Q: The target is 2-hydroxyhepta-2,4-diene-1,7-dioate isomerase.

Target sequence: MAISNGLRPGLAMLIKQLGDELGPLGGRSFGLMPGQIDTDRLQWLHSQSGDFEATRQASEATIPMRRVGSPDEFGSVATFLLSPAAAYISGCVIPVDGGATRAL

Starting minibinder: GFPPIFVIAFPKRRLSPEERAALERIQQKLAERHPSSDEFYRSVAERTERELPDLIVLVLTEAELLEFVRRR

A model of the two together, with the target as the first chain:
């Protein structure tokens, strides 16, 4: 079954296969799918309309959590997933997107 | 949305010195070649290097993941 909204199906399978291969060696693999993250690029994109605030608000309205994420919180998710607290998670793809991805 | 970011991690203590050196060379080359999603790559690579010193962490774009797998 193809997922049409952010990640090619072959890439998800590749991360799964790497998890299979790395697991016996103690290794782990993940894919992270960022939503709208408030990078310099996103700030630039939202400034192009001449009304930054209105553009930002319209964009955030499309996100279930009603806000863009920060680069810092994105990095925190990656660090948590690699930490001992998440040691039993491997071989999967995880959206980091405030609920925006519609895939099941 | 933005392109996916791929993360592969290895516990240093499970690696031979040769394996560790090889992975560290790959890690350095990844840091030097770009990535096209610079901000996400830098955030993850810098944080994990600082906070998880027991791991070698590779932070990869889609193209870099495909190349890594091709080499096995």
């Amino acid at each position: 079954m193809a997922i049409s909204n952010g990640l090619r199906p072959g890439l998800a399978m590749l991360i799964k296969q790497l998890g299979d291969e790395l697991g016996p060696l103690g290794g782990r693999s993940f894919g992270l799918m960022p939503g709208q993250i408030d990078t310099d690029r996103l700030q630039w994109l939202h400034s192009q309309s001449g009304d930054f605030e209105a553009t930002r608000q319209a964009s955030e309205a499309t996100i279930p959590m009603r806000r863009v994420g920060s680069p810092d919180e994105f990095g925190s998710v990656a660090t948590f997933l690699l930490s001992p607290a998440a040691a039993y998670i491997s071989g999967c793809v995880i959206p980091v997107d405030g609920g925006a991805t519609r895939a099941l | 949305g933005f392109p996916p970011i791929f993360v592969i991690a290895f516990p240093k203590r499970r690696l031979s010195p040769e394996e560790r050196a090889a992975l560290e060379r790959i890690q350095q080359k990844l840091a030097e070649r770009h990535p096209s999603s610079d901000e996400f790559y830098r955030s993850v690579a810098e944080r994990t290097e600082r906070e998880l010193p027991d791991l070698i962490v590779l932070v990869l774009t889609e193209a870099e993941l495909l190349e890594f797998v091709r080499r096995r």

A: Every structure and binding effect described here is a computational prediction, not a measurement.

Q: The first step is Arg14→Trp + Phe40→Gln + Arg47→Val in the binder. Arg14 hydrogen-bonds to the target's Pro24 backbone, Phe40 rests on its Pro34, Ile37, Thr39 and Phe74, and Arg47 salt-bridges its Asp72. What happens to binding?

A: It is predicted to fall sharply. Trp14 only grazes target Leu25, Gln40 finds no steady partner, and Val47 meets target Thr79 instead. Losing two polar links and a hydrophobic anchor probably explains it.

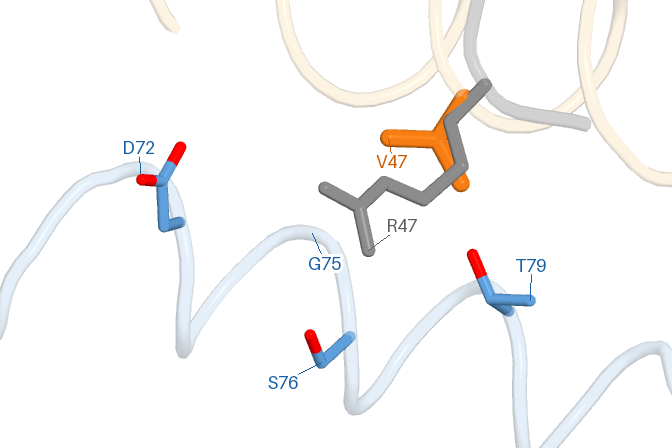
Arg47→Val near target Asp72 and Thr79, with the old side chain gray, the new one orange and target residues blue. Each close-up shows one of several predicted models, with close polar atoms joined by dashes; some don't hold up in repeat predictions, and the text doesn't count them.

Q: Binder Val7 pairs with the target's strand at Phe30 and, like Val57, touches target Leu82; Phe68 brushes target Leu18. Could Val7→Thr + Val57→Leu + Phe68→Met cost some grip?

A: Yes, the modelled grip loosens greatly. Leu57 keeps its contact and Met68 has none. Thr7 adds a hydrogen bond to Phe30's backbone, but its hydroxyl may suit these greasy surroundings poorly.

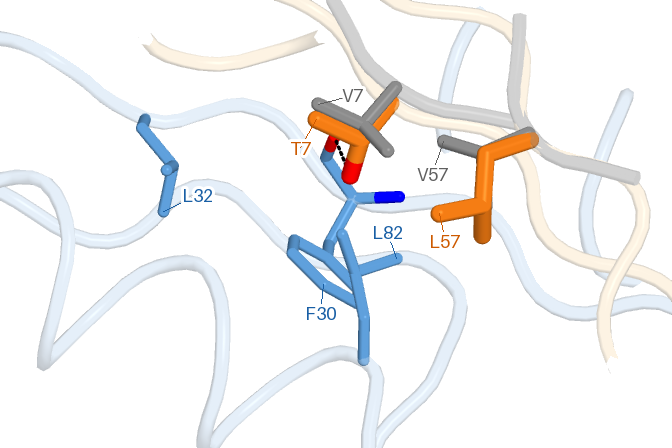
Val7→Thr and Val57→Leu near target Phe30, Leu32 and Leu82.

Q: Binder Ile8 skims target Leu22, Ala9 pairs with target Arg28's backbone, and Leu52 covers target Thr79, Leu82 and Ser83. Does Ile8→Val + Ala9→Glu + Leu52→Phe reduce affinity?

A: No, predicted affinity stays about level, and the parent sequence stands. Val8 packs against Leu22, Glu9 salt-bridges Arg28, and Phe52 keeps the same partners. Contacts lost elsewhere may offset the gains.

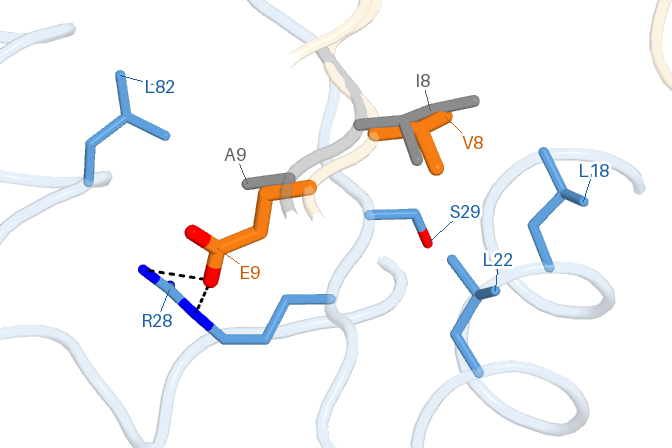
Ala9→Glu and Ile8→Val near target Arg28 and Leu22.

Q: Binder Pro4 touches target Leu7, Glu39 sits by the like-charged target Asp40, and Leu55 contacts target Leu82. Is binding worse or better with Pro4→Ala + Glu39→Gln + Leu55→Phe?

A: Worse, in the prediction. Ala4 meets target Met33 and Gln39 removes the charge conflict, but Phe55 leaves Leu82, which may outweigh that relief.

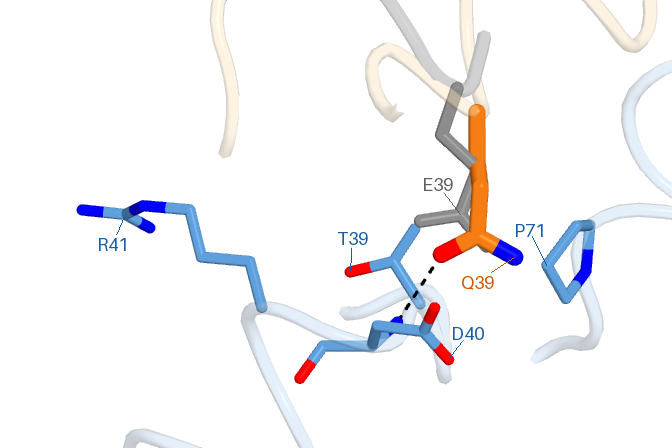
Glu39→Gln beside target Thr39 and Asp40.

Q: Binder Phe2 lies on target Pro34, Ser36 has no steady partner, and Leu55 still meets target Leu82. Would you expect Phe2→Val + Ser36→Thr + Leu55→Tyr to destabilise the complex?

A: Yes, it is predicted to be much less stable. Val2 keeps Pro34, while Thr36 and Tyr55 make no lasting contact. Again, an aromatic ring at 55 seems unable to reach Leu82.

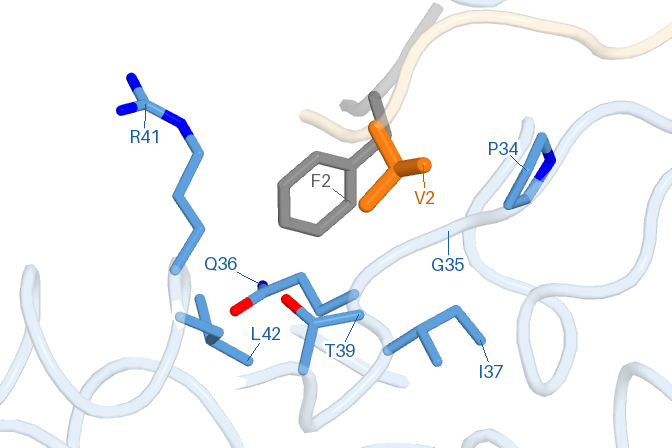
Phe2→Val near target Pro34.

Q: Binder Ala9 pairs with target Arg28, Phe40 occupies the target's Pro34–Phe74 patch, and Leu52 covers its Leu82. How does Ala9→Gln + Phe40→Leu + Leu52→Phe affect recognition?

A: Predicted recognition improves, making this the parent sequence. Gln9 adds a hydrogen bond to Arg28 and packs on Leu82, Leu40 also reaches target Pro71, and Phe52 keeps its partners. Leucine may fit the patch better, though no mutation is tested alone.

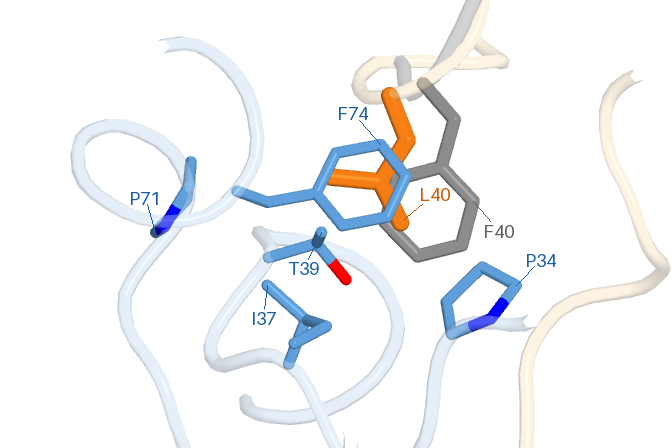
Phe40→Leu among target Pro34, Ile37, Pro71 and Phe74.

Q: Binder Phe6 touches target Leu11, Ile15 and Gly31, Glu51 grazes target Thr79, and Leu65 lies on target Leu14 and Ile15. What happens with Phe6→Tyr + Glu51→Gln + Leu65→Gln?

A: Computed binding goes down. Tyr6 loses Leu11, Gln51 changes little, and Gln65 shifts to target Leu18. This hydrophobic helix face probably dislikes polar groups.

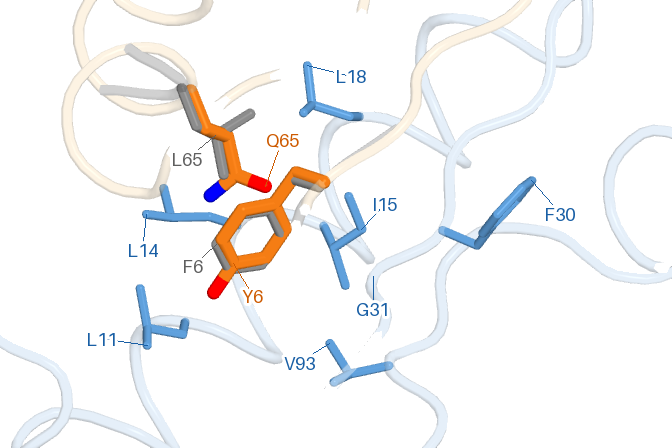
Phe6→Tyr and Leu65→Gln near target Leu11, Leu14, Ile15 and Leu18.

Q: Binder Ile5 and Val7 pair with target Leu32 and Phe30, flanking Phe6, and Ile5 touches target Phe74. Could Ile5→Gln + Phe6→Met + Val7→Thr weaken the grip?

A: Yes, the predicted grip is far looser. All three keep their partners, so contacts alone don't explain it. Burying two polar side chains may be costly.

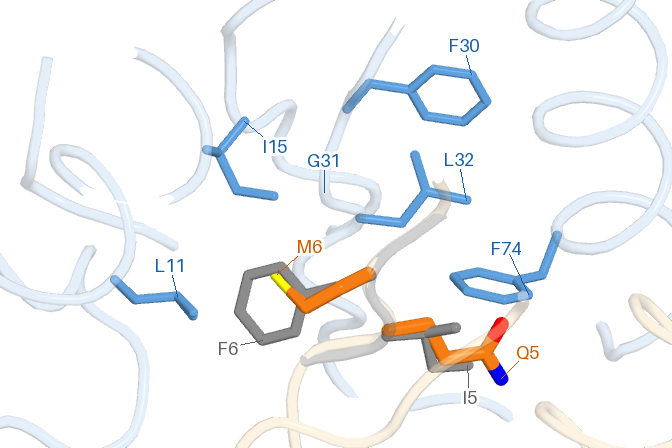
Phe6→Met and Ile5→Gln near target Leu11, Ile15, Leu32 and Phe74.

Q: Binder Val7 rests on target Phe30, Arg47 salt-bridges target Asp72, and Glu62 touches target Leu11. Does Val7→Ala + Arg47→Lys + Glu62→Arg lower affinity?

A: Yes, modelled affinity drops. Those contacts all survive, including the salt bridge, leaving the cause unclear.

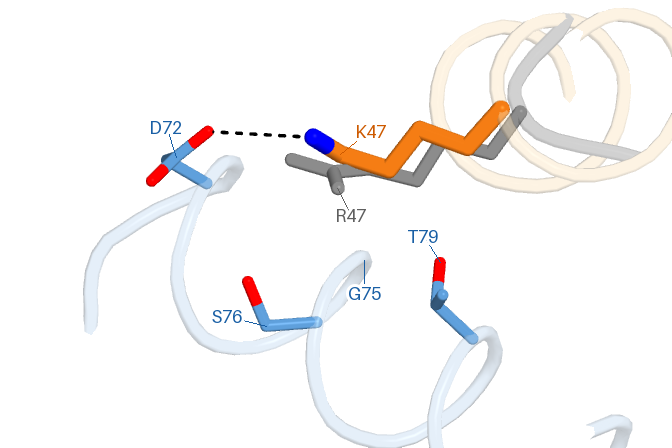
Arg47→Lys near target Asp72 and Gly75.

Q: Binder Arg47 holds target Asp72, Phe52 covers target Thr79, Leu82 and Ser83, and Val69 meets target Leu14 and Leu18. Is binding worse or better with Arg47→Lys + Phe52→Thr + Val69→Phe?

A: The prediction is worse. Lys47 keeps the salt bridge and Phe69 adds target Gln17, but Thr52 retains only Leu82, perhaps being too small to cover that surface.

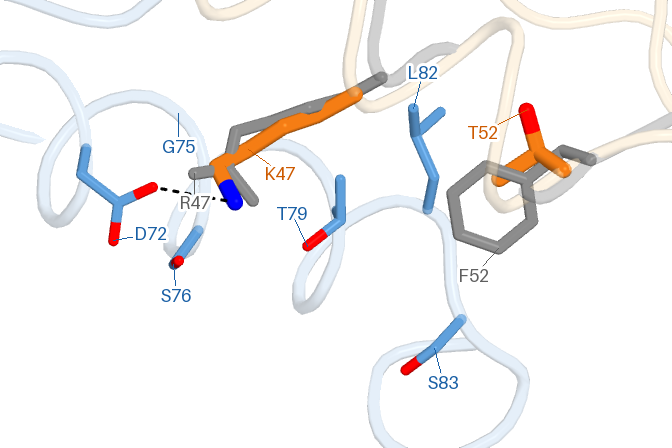
Arg47→Lys and Phe52→Thr near target Asp72, Thr79, Leu82 and Ser83.

Q: With binder Arg47 on target Asp72 and Leu65 on target Leu14 and Ile15, would you expect Arg47→Met + Leu65→Gln to destabilise the complex?

A: Yes, computed stability falls. Met47 moves to target Ala78, Thr79 and Leu82, and Gln65 trades Ile15 for Leu18. The new packing apparently cannot repay a lost salt bridge and a polar group among leucines.

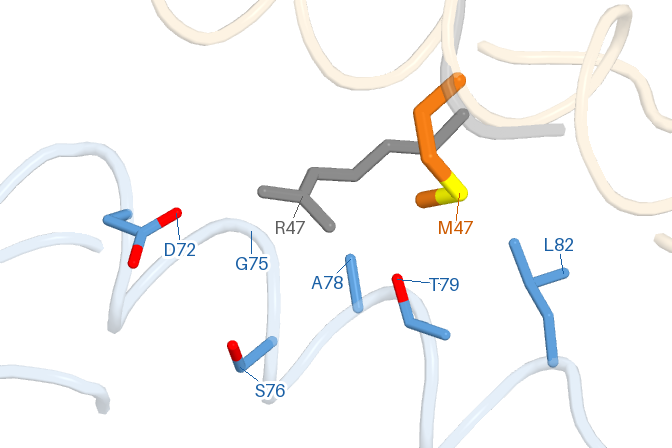
Arg47→Met near target Asp72, Ala78, Thr79 and Leu82.

Q: Binder Ile5 pairs with target Leu32 and touches target Phe74, while Leu55 now only brushes target Leu82. What does Ile5→Val + Leu55→Arg do to recognition?

A: It is predicted to improve, and this becomes the parent sequence. Val5 keeps both contacts. Arg55 packs against Leu82 and hydrogen-bonds to its backbone, plausibly outweighing the like charge of nearby target Arg28.

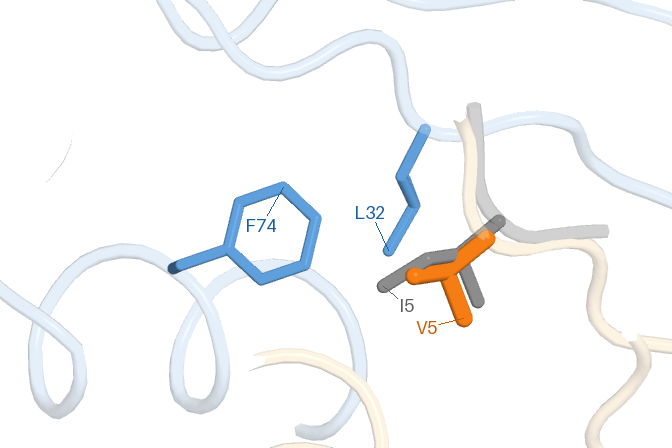
Ile5→Val beside target Leu32 and Phe74.

Q: Binder Val7 sits on target Phe30, Arg47 bonds to target Asp72 and Ser76, and Leu65 lies on target Leu14 and Ile15. What happens to binding with Val7→Leu + Arg47→Met + Leu65→Phe?

A: It is expected to go down. Leu7 and Phe65 both touch more of the target, but Met47 keeps only target Gly75. Lost polar bonds, or crowding by the larger residues, could be responsible.

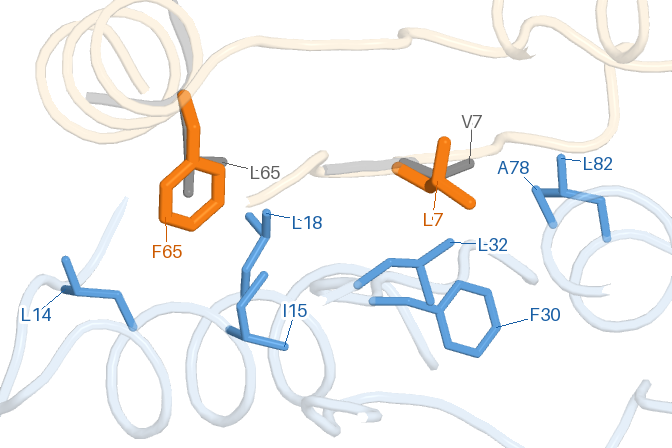
Val7→Leu and Leu65→Phe near target Phe30, Leu82, Leu14 and Ile15.

Q: Binder Val7 contacts target Phe30, Phe10 rests on target Leu22, and Arg14 hydrogen-bonds to target Pro24. Could Val7→Ala + Phe10→Arg + Arg14→Ala cost some grip?

A: Yes, a great deal in the model. Ala7 keeps Phe30, Arg10 lies against target Leu22 and Leu25, and Ala14 loses the hydrogen bond. That loss, and a charge beside leucines, may both hurt.

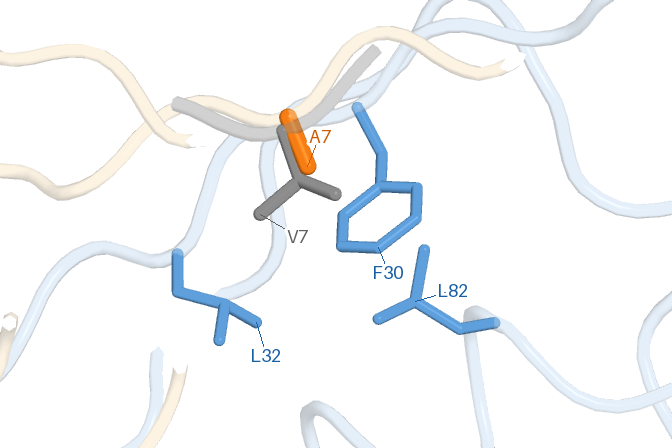
Val7→Ala near target Phe30, Leu32 and Leu82.

Q: Binder Ser43 touches target Pro71, while Glu51 and Leu66 only skim target Thr79 and Leu14, respectively. Does Ser43→Leu + Glu51→Asn + Leu66→Arg reduce affinity?

A: No, predicted affinity rises, and the parent sequence takes all three. Leu43 spans target Pro71 and Gly75, Asn51 makes no steady contact, and Arg66 packs on Leu14 despite nearby target Arg8. The extra packing probably helps.

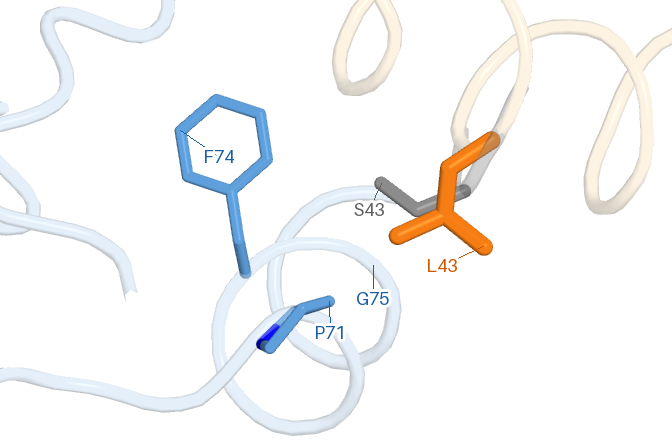
Ser43→Leu near target Pro71, Phe74 and Gly75.

Q: Binder Leu43 spans target Pro71 and Gly75, and Arg47 bonds to target Asp72 and Ser76. Is binding worse or better with Leu43→Tyr + Arg47→Asn?

A: Worse, as modelled. Tyr43 loses Gly75. Asn47 forms a backbone hydrogen bond with target Thr79 but, being short and uncharged, loses the salt bridge, a likely cost.

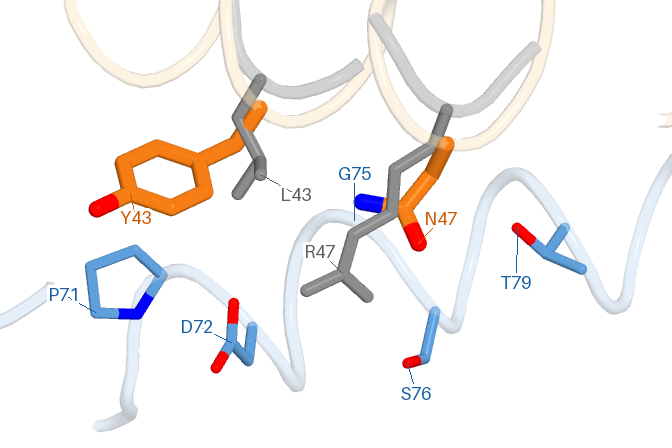
Arg47→Asn and Leu43→Tyr near target Pro71, Asp72, Gly75 and Thr79.

Q: Which design is best overall?

A: The one carrying Ile5→Val + Ala9→Gln + Phe40→Leu + Ser43→Leu + Glu51→Asn + Leu52→Phe + Leu55→Arg + Leu66→Arg, predicted to bind far better than the start.

Final sequence: GFPPVFVIQFPKRRLSPEERAALERIQQKLAERHPSSDELYRLVAERTERNFPDRIVLVLTEAELREFVRRR

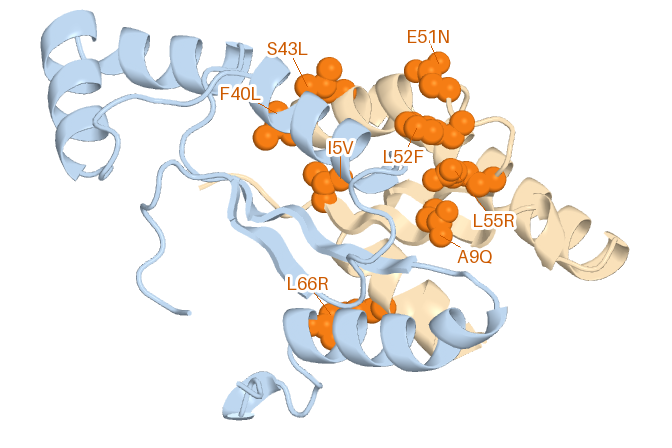
The final complex, target pale blue and binder pale orange, with side chains that differ from the start as orange spheres.

Q: What does this target want from a binder?

A: The predictions favor a strand whose positions 5, 7 and 9 pair with target Leu32, Phe30 and Arg28, with valines at 5 and 7 and glutamine at 9. They favor hydrophobic side chains at binder 6, 10 and 65 against the target's leucine-rich helices, leucines at 40 and 43 around its Pro71 and Phe74, and a large hydrophobic residue at 52 over its Leu82. Arginines at binder 14, 47 and 55 supply links to target Pro24, Asp72 and Leu82.

They disfavor polar groups at binder 5, 6, 7 and 65, aromatic rings at 55, and replacing Arg47, even with lysine. Since mutations always come in groups, each preference remains an inference.